Client: The target is an acyl-CoA thioesterase from Alcaligenaceae, one of the enzymes that split the thioester bond of acyl-CoA. Target sequence: MNQSDQIKAILGAEFSCEVDVRWGDLDALNHVNNTVFFRYFEEARVQLFGQMGVIMPAERGGVLVHASCDFMRPILYPATVVVTLVLEHIGKTSLGLGVKISTLAEPDVIFAKGKNVMVSTDRQGQPLPWTAQDLQNISQCFSLAAQ
The binder is a minibinder of 93 residues. Starting sequence: SFENMTPEQWAALDEGYPEISSEDLDKLIAQFQAKRAALEARGLGPDSPEMRELVRNAEISIALMELAAAKNPTSPENKAKLERLKELVEAAR

The predicted pose of the binder on its target:
Amino acid sequence: MNQSDQIKAILGAEFSCEVDVRWGDLDALNHVNNTVFFRYFEEARVQLFGQMGVIMPAERGGVLVHASCDFMRPILYPATVVVTLVLEHIGKTSLGLGVKISTLAEPDVIFAKGKNVMVSTDRQGQPLPWTAQDLQNISQCFSLAAQ
Amino acid sequence: SFENMTPEQWAALDEGYPEISSEDLDKLIAQFQAKRAALEARGLGPDSPEMRELVRNAEISIALMELAAAKNPTSPENKAKLERLKELVEAAR
């Protein structure tokens, strides 16, 4: 079985967080500004890394190297968005995340979807391979979200 | 520097999986045994949500480590330790 098939057999685990829409997030049409969706993705990544950082040493970081978003439905105020990160890929130094946004009021509706790719780095910004402990920490974060 | 790389360039350079040391495997085996023992001391067995979560987390971690071992030279010692972790997790199921 190749690497991609084995990853697909165990991936799809999710990590979610809730983010309140602020009045200042809105554009002139009373919709959440498209650029703000990336800040919601960032908040979710920060919360994910916070859980990893509580478990992992603080001597490494993560750098966003790719972010994309398809905007499918406008989000209105007031709302609480649910940002879901989906574990889609893990490489030597990389973590590939599907991202999607729903709301508490409409949990089955996809308002936005896309991808974020993170790279583990040392303090100098150079890629740093995941360790076995890193893999366990990552899996714990996503297994909690999947439940 | 990586700031000049496209996602496709990252994927091409980042093929493969992390190398796993014998010491890392020892730590993970010990961690699993300690967490299982703590749950059992609380009377929580295979039917408990806590034990199911421990097992699921371990299964995901093992699957990732098996993929890494398939891509990198793996000593007989490391292979045996990974199999031992799998046996411990199965026993907790």
How does the starting design sit on the target?

Consultant: It makes contact through its N-terminal loop, its first three helices and the loop between helices 1 and 2. Phe2 in the N-terminal loop and Trp10 in helix 1 lie against strand residues of the target, including Val65. Asp14, at the end of helix 1, hydrogen-bonds with the target's Lys92, Thr93 and Ser94, and the backbone of Gly16 pairs with that of Lys92. Pro18 sits against the target's Lys92, Trp130 and Leu135. Helices 2 and 3 cover the target's C-terminal helices, with Leu28 on Ala132 and Gln136, and Ile60 on Ser139. Every effect discussed here comes from a structure prediction model's view of the interface, and none has been confirmed by experiment.

Client: Trial 1 is W10L + G16D, in helix 1 and the loop after it. What happens?

Consultant: Predicted binding is reduced, so the starting design remains the working design. Trp10 had packed against the target's Val65, Val119 and Pro127, while Gly16 held its backbone pairing with Lys92. The model can't place either new side chain reliably. Leucine is smaller than tryptophan and not aromatic, which probably costs contact, but the trial doesn't separate the two replacements.

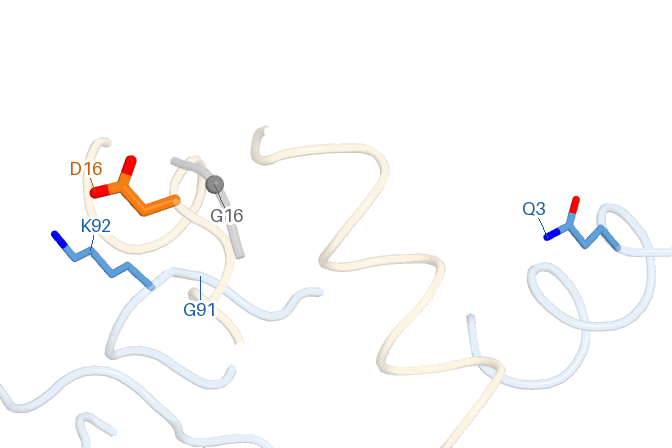
G16D in trial 1, with the old residue in gray, the new one in orange and the target's Gln3, Gly91 and Lys92 in blue. Only one of the repeated predictions is pictured each time, with dashes for its possible hydrogen bonds; some don't hold up in repeat predictions, and the text doesn't count them.

Client: Trial 2 takes the same starting design and makes E15G + I60L, one in the loop and one in helix 3. How does it fare?

Consultant: Predicted binding is improved, and both replacements are carried forward. Glu15 had no lasting contact with the target, and Gly15 only grazes Lys92. At position 60, isoleucine met Ser139 alone, whereas leucine also reaches the target's Ile10 and Phe142. The added hydrophobic contact is a likely contributor, though the pair was tried together.

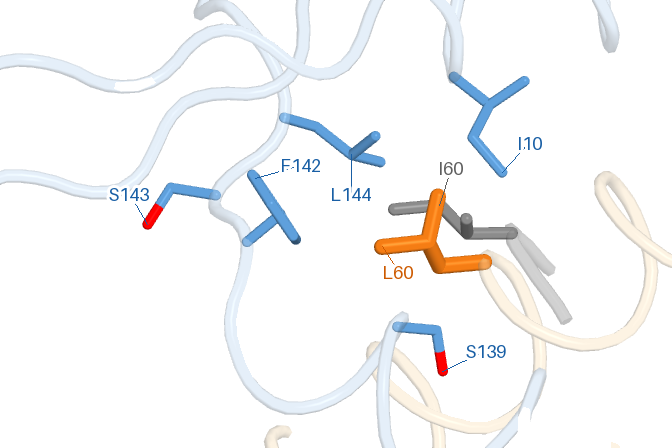
I60L in trial 2, beside the target's Ile10, Ser139, Phe142, Ser143 and Leu144.

Client: Trial 3 is D14N + L28K, in helices 1 and 2. Does the working design gain from it?

Consultant: No, the variant is predicted to bind much more weakly, and neither replacement is kept. Asp14 packs on the target's Gly91, Lys92 and Thr93 and hydrogen-bonds to Thr93 and Ser94, as well as to the backbone of residues 92 to 94. Leu28 packs on Ala132 and Gln136. The variant's own contacts are too uncertain to read. Asparagine is close to aspartate in size but lacks its negative charge, so the charge may matter here; the lysine could equally be to blame.

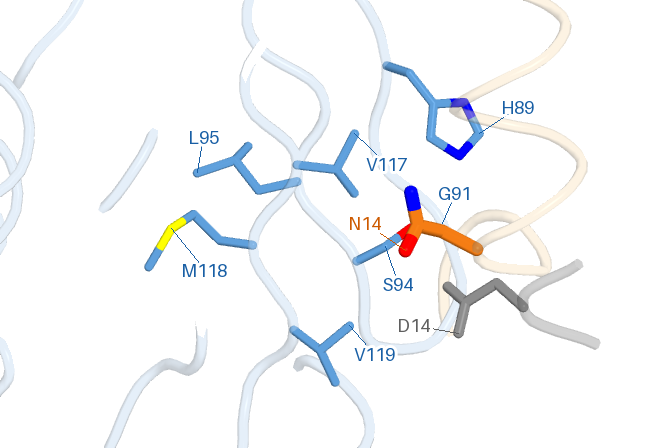
D14N in trial 3, laid onto the earlier design's pose, with the target's His89, Gly91, Ser94, Leu95, Val117, Met118 and Val119.

Client: Trial 4 is a single replacement in helix 2, D24H. What does the model say?

Consultant: Predicted binding is greatly reduced, and Asp24 stays. Its side chain hydrogen-bonds to the backbone of the target's Ala132 and packs against the same residue. With histidine there, no dependable arrangement emerges. Losing aspartate's negative charge, and the hydrogen bond with it, is a reasonable explanation, and here only one residue has changed.

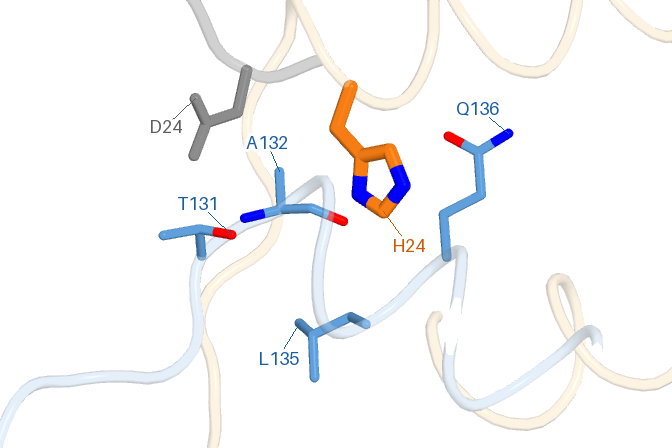
D24H in trial 4, near the target's Thr131, Ala132, Leu135 and Gln136.

Client: Trial 5 alters two loop positions, F2L + Y17W. Better or worse?

Consultant: It is predicted to bind more weakly, so the working design doesn't change. Phe2 packs on the target's His66, and Tyr17 lies lightly along His89, Ile90, Gly91 and Lys92. Neither new side chain is placed with confidence. Leucine has no aromatic ring to set beside His66, which may account for part of the loss; the share due to tryptophan is unknown.

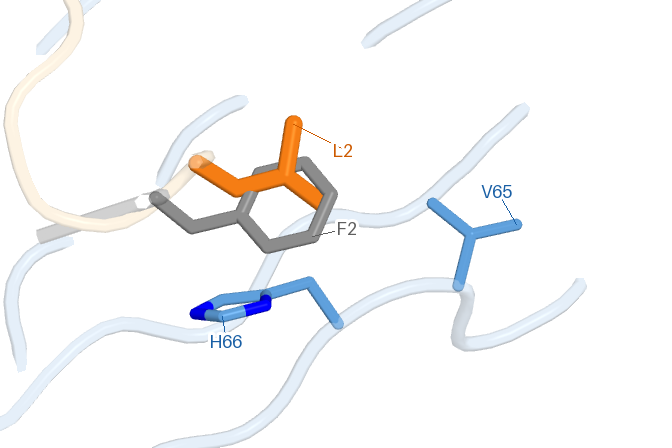
F2L in trial 5, beside the target's Val65 and His66.

Client: Trial 6 is P18A, in the loop leading to helix 2. What is the effect?

Consultant: Predicted binding is reduced, and Pro18 is retained. It packs on the target's Gly91 and Leu135, and the model offers no trustworthy contacts for the alanine. Alanine is the smaller residue, so it probably leaves some of that surface uncovered.

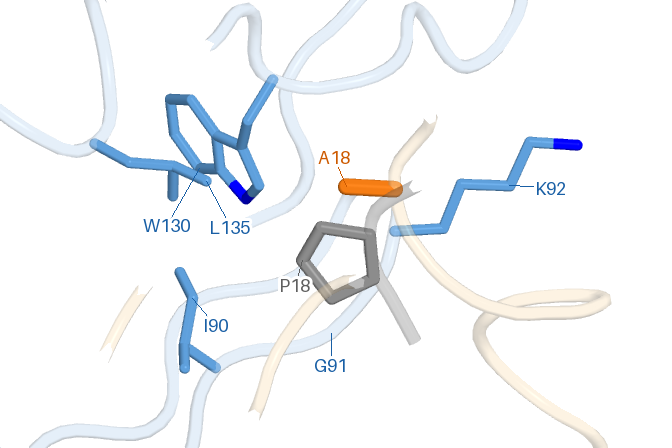
P18A in trial 6, with the target's Ile90, Gly91, Lys92, Trp130 and Leu135.

Client: Trial 7 returns to helix 1 with W10Q alone. Where does that leave the design?

Consultant: Weaker, by prediction, and the replacement is dropped. In the working design Trp10 packs on the target's His89 and Val117. Glutamine's position can't be read with any certainty. It is polar and has no aromatic surface to offer those two residues, a likely reason for the loss.

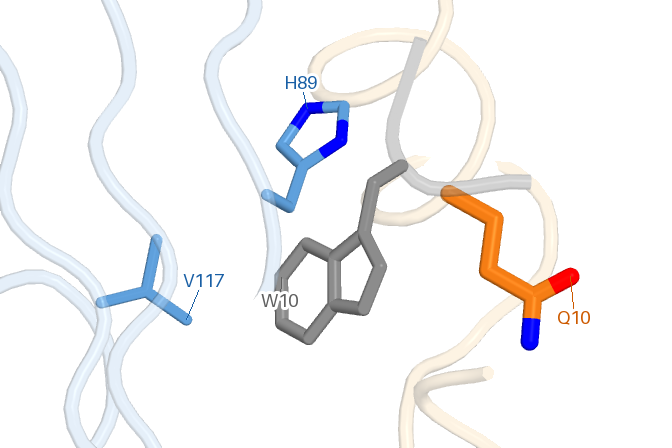
W10Q in trial 7, laid onto the earlier design's pose, with the target's His89 and Val117.

Client: Trial 8 is A58N, in helix 3. How does it compare?

Consultant: The variant is predicted to bind more tightly, and A58N joins the working design. Ala58 had no lasting contact with the target, while Asn58 hydrogen-bonds to Gln136. Met65, unaltered, also comes to rest on Ala132. A polar side chain facing a polar glutamine is a plausible source of the gain.

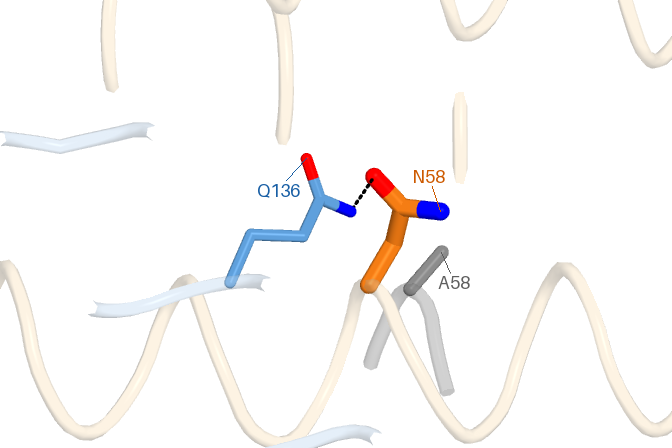
A58N in trial 8, beside the target's Gln136.

Client: Trial 9 goes to helix 4 with K86R. Any effect?

Consultant: Predicted binding is essentially unchanged, and the working design keeps Lys86. Neither lysine nor arginine holds a lasting contact with the target, and both are positively charged, so a flat result is unsurprising. The backbone hydrogen bond from Asn57 to the target's Ser139 does disappear from the model, with no clear consequence.

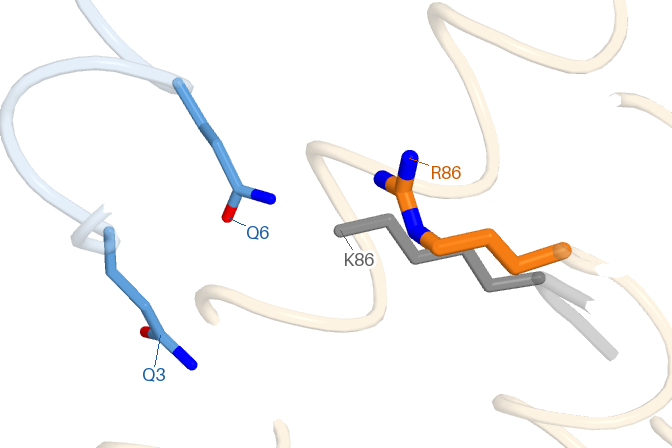
K86R in trial 9, with the target's Gln3 and Gln6.

Client: Trial 10 is P18S + N57Q, joining the loop and helix 3. What is the result?

Consultant: Predicted binding is much reduced, and both original residues stay. Pro18 packs on the target's Gly91, Trp130 and Leu135. Asn57 packs on Gln140, and its backbone hydrogen-bonds to Ser139. The model settles on no clear contacts for either new residue. Serine, like the alanine of trial 6, is smaller than proline and probably covers less surface; what the glutamine adds to the loss can't be told.

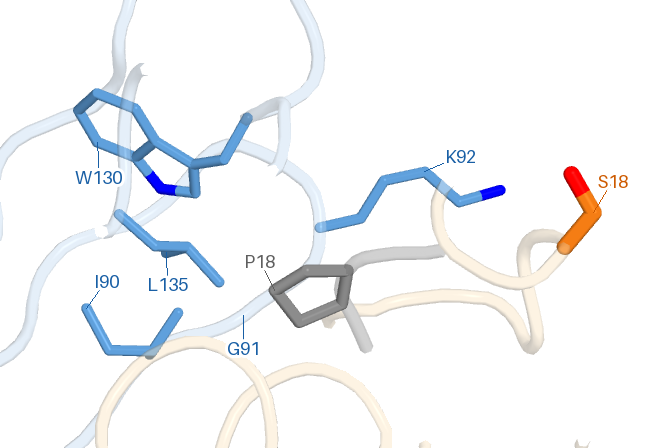
P18S in trial 10, laid onto the earlier design's pose, with the target's Ile90, Gly91, Lys92, Trp130 and Leu135.

Client: Trial 11 changes L64Q in helix 3. What does that do?

Consultant: It is predicted to weaken binding severely, so Leu64 remains. This leucine packs on the target's Ile10 and Leu135, and the glutamine has no reliable placement. Putting a polar side chain against two hydrophobic residues is the probable fault, and no other replacement clouds the comparison.

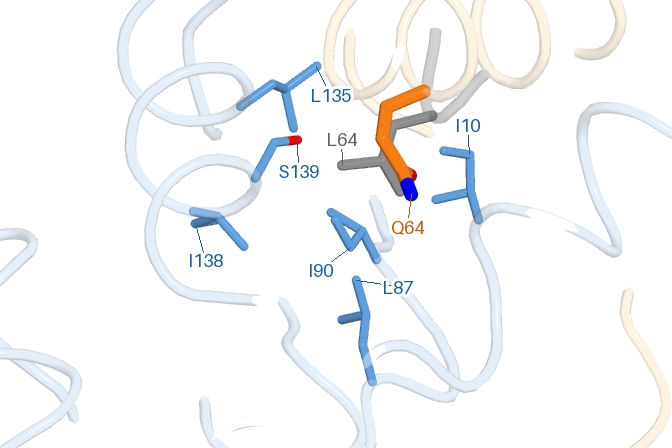
L64Q in trial 11, among the target's Ile10, Leu87, Ile90, Leu135, Ile138 and Ser139.

Client: Trial 12 is D14T + L64N. How does the pair do?

Consultant: Again predicted binding falls a long way, and the working design stands. Asp14 hydrogen-bonds to Ser94 and to the backbone of the target's residues 92 to 94, while Leu64 packs on Ile10 and Leu135. The new contacts can't be made out. Threonine lacks aspartate's charge and asparagine is polar where leucine was not, so either could be responsible.

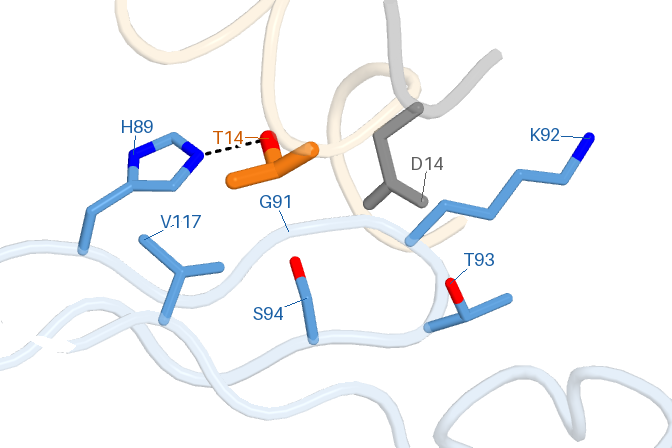
D14T in trial 12, with the target's His89, Gly91, Lys92, Thr93, Ser94 and Val117.

Client: Trial 13 is N57S + L67M, both in helix 3. What do the predictions show?

Consultant: Predicted binding is greatly improved, and both replacements enter the working design. Ser57 still packs on the target's Gln140, although the backbone hydrogen bond to Ser139 is gone. Leu67 had no steady contact, whereas Met67 packs on Ile7. That new hydrophobic contact may help, but it looks modest beside so large a gain, and the two effects can't be separated.

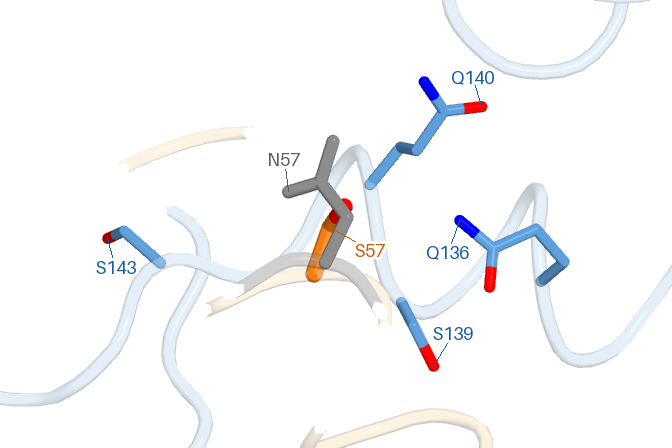
N57S in trial 13, beside the target's Gln136, Ser139, Gln140 and Ser143.

Client: Trial 14 is K35Y + M67L, in helices 2 and 3. Is it an advance on the working design?

Consultant: No, predicted binding is reduced, and Lys35 and Met67 stay. Lys35 only brushes the target's Gln140, and Tyr35 has no steady contact at all. Leu67 packs on Ile7 just as Met67 does. Elsewhere, Arg56 loses its packing on Leu144. These small differences don't clearly explain the drop, or say which replacement causes it.

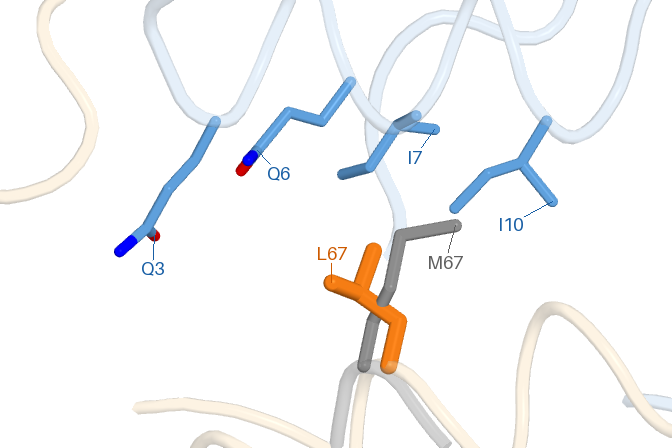
M67L in trial 14, with the target's Gln3, Gln6, Ile7 and Ile10.

Client: Trial 15 is F2Y + A70E, in the N-terminal loop and helix 3. What changes?

Consultant: The new version is predicted to bind more tightly, and both replacements are carried forward. Tyr2 packs on the target's His66 and Val117, exactly as Phe2 did, which fits an aromatic side chain being suited to this spot. Position 70 touches nothing steadily before or after. Nearby contacts rearrange: Pro18 gains Lys92, Leu60 gains Leu87, Ala63 moves from Ile10 to Leu11, and Met67 leaves Ile7. The contacts don't show which replacement brings the gain.

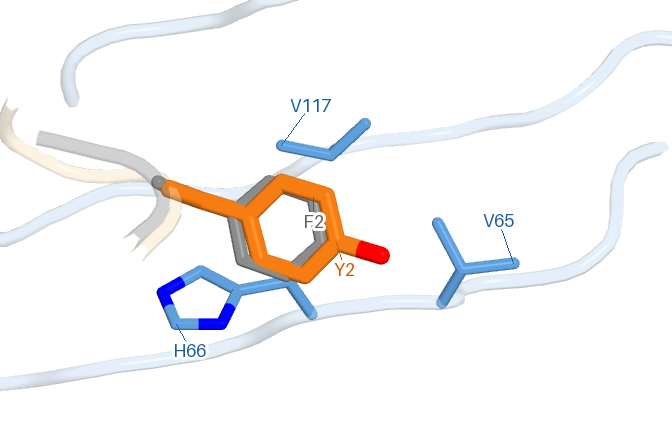
F2Y in trial 15, beside the target's Val65, His66 and Val117.

Client: Trial 16 is Y2V + D24K. How does the working design respond?

Consultant: Badly: predicted binding is much reduced, and neither replacement is kept. Tyr2 packs on His66 and Val117, and Asp24 on Ala132, but the variant yields no firm contacts at either position. Valine is small and has no ring, and lysine reverses aspartate's charge, so both are suspects.

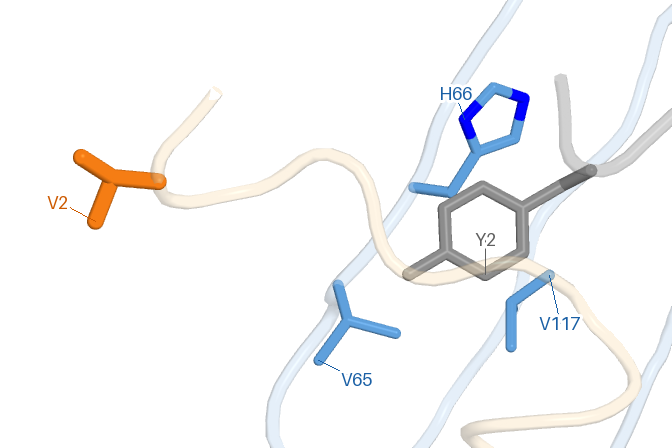
Y2V in trial 16, laid onto the earlier design's pose, with the target's Val65, His66 and Val117.

Client: Trial 17 is W10S + Y17K. What becomes of the interface?

Consultant: Predicted binding drops sharply, and Trp10 and Tyr17 remain. Trp10 packs on the target's His89 and Val117, while Ser10 touches them, and Ser94, only lightly. Tyr17 packs on His89; Lys17 merely skims Lys92. The whole binder shifts, with Met5 reaching His66 and Met67 reaching Ile7, while Leu60 loses Leu144. The loss of tryptophan's large aromatic surface probably matters, though the lysine may contribute.

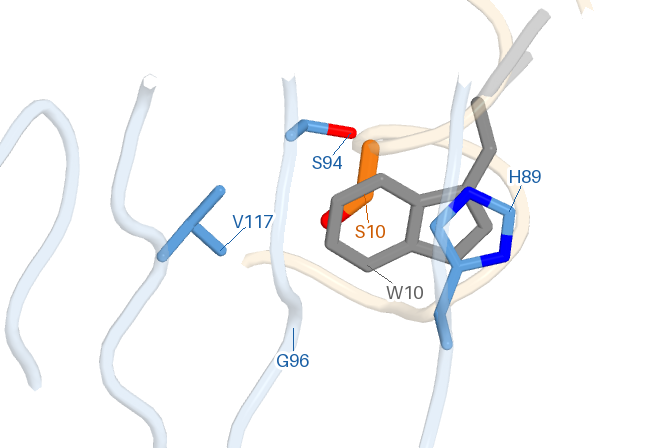
W10S in trial 17, near the target's His89, Ser94, Gly96 and Val117.

Client: Trial 18 is D24M + L64M, in helices 2 and 3. What is its outcome?

Consultant: It is predicted to bind far more weakly, and the working design stays as it is. Met24 still packs on Ala132, as Asp24 does. Leu64 packs on the target's Ile10, Leu87, Ile90 and Leu135, but Met64 keeps only Ile90 and Leu135. Leu28 also loses Gln133, and Arg56 and Leu60 both lose Leu144. Methionine is hydrophobic too, so leucine's particular shape may matter at position 64, with the change at 24 a possible second cause.

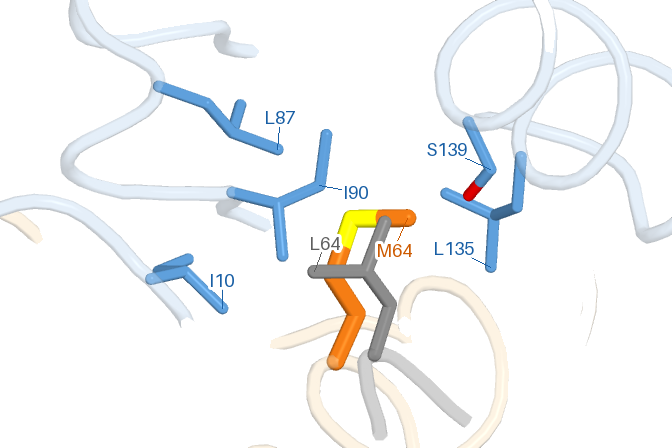
L64M in trial 18, among the target's Ile10, Leu87, Ile90, Leu135 and Ser139.

Client: Which design is the overall best, then?

Consultant: The one reached in trial 15. It carries F2Y, E15G, N57S, A58N, I60L, L67M and A70E, and is predicted to bind far more tightly than the starting design. Final sequence: SYENMTPEQWAALDGGYPEISSEDLDKLIAQFQAKRAALEARGLGPDSPEMRELVRSNELSIALMEMAAEKNPTSPENKAKLERLKELVEAAR

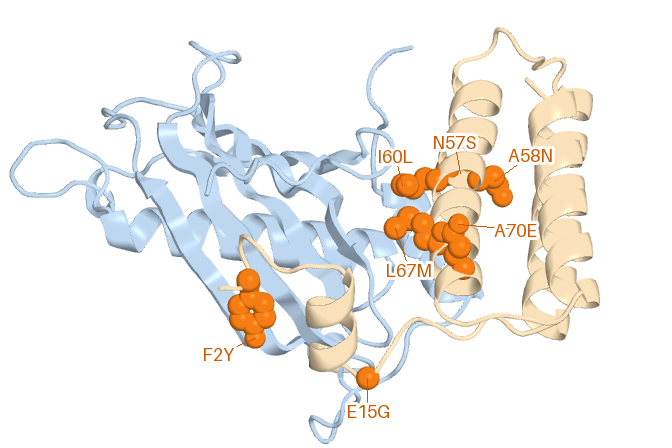
The whole final complex, with the target in pale blue, the binder in pale orange and the side chains that differ from the start as orange spheres.

Client: What does this target want from a binder?

Consultant: The predictions favor aromatic side chains at two positions facing the target's strands. Position 10 calls for tryptophan: leucine, glutamine and serine all do worse, and glutamine does so alone. Position 2 accepts phenylalanine or tyrosine beside His66, while leucine and valine appear only in losing pairs. Tyr17 also looks worth keeping, on thinner evidence, since both its replacements were tried alongside another.

Aspartate is favored at 14 and 24. At 14 it hydrogen-bonds around Lys92 to Ser94, and the uncharged asparagine and threonine both sit in much weaker pairs. At 24, histidine alone is enough for a large loss, and lysine and methionine fare no better in company. Pro18 is best left in place, as alanine alone weakens the prediction.

Helix 3 needs hydrophobic side chains towards the target's Ile10, Leu87, Ile90 and Leu135. Leucine is the choice at 64, where a polar glutamine does great harm by itself. Leucine at 60 and methionine at 67 belong to improved designs, but their separate worth is unproven, as is that of serine at 57. Asparagine at 58, facing Gln136, has the clearest individual support of any gain.

What to avoid, then, is trimming the aromatic contacts, removing the two aspartates' charge, or placing polar groups in the leucine-lined patch. Changes far from the target, such as K86R, promise little.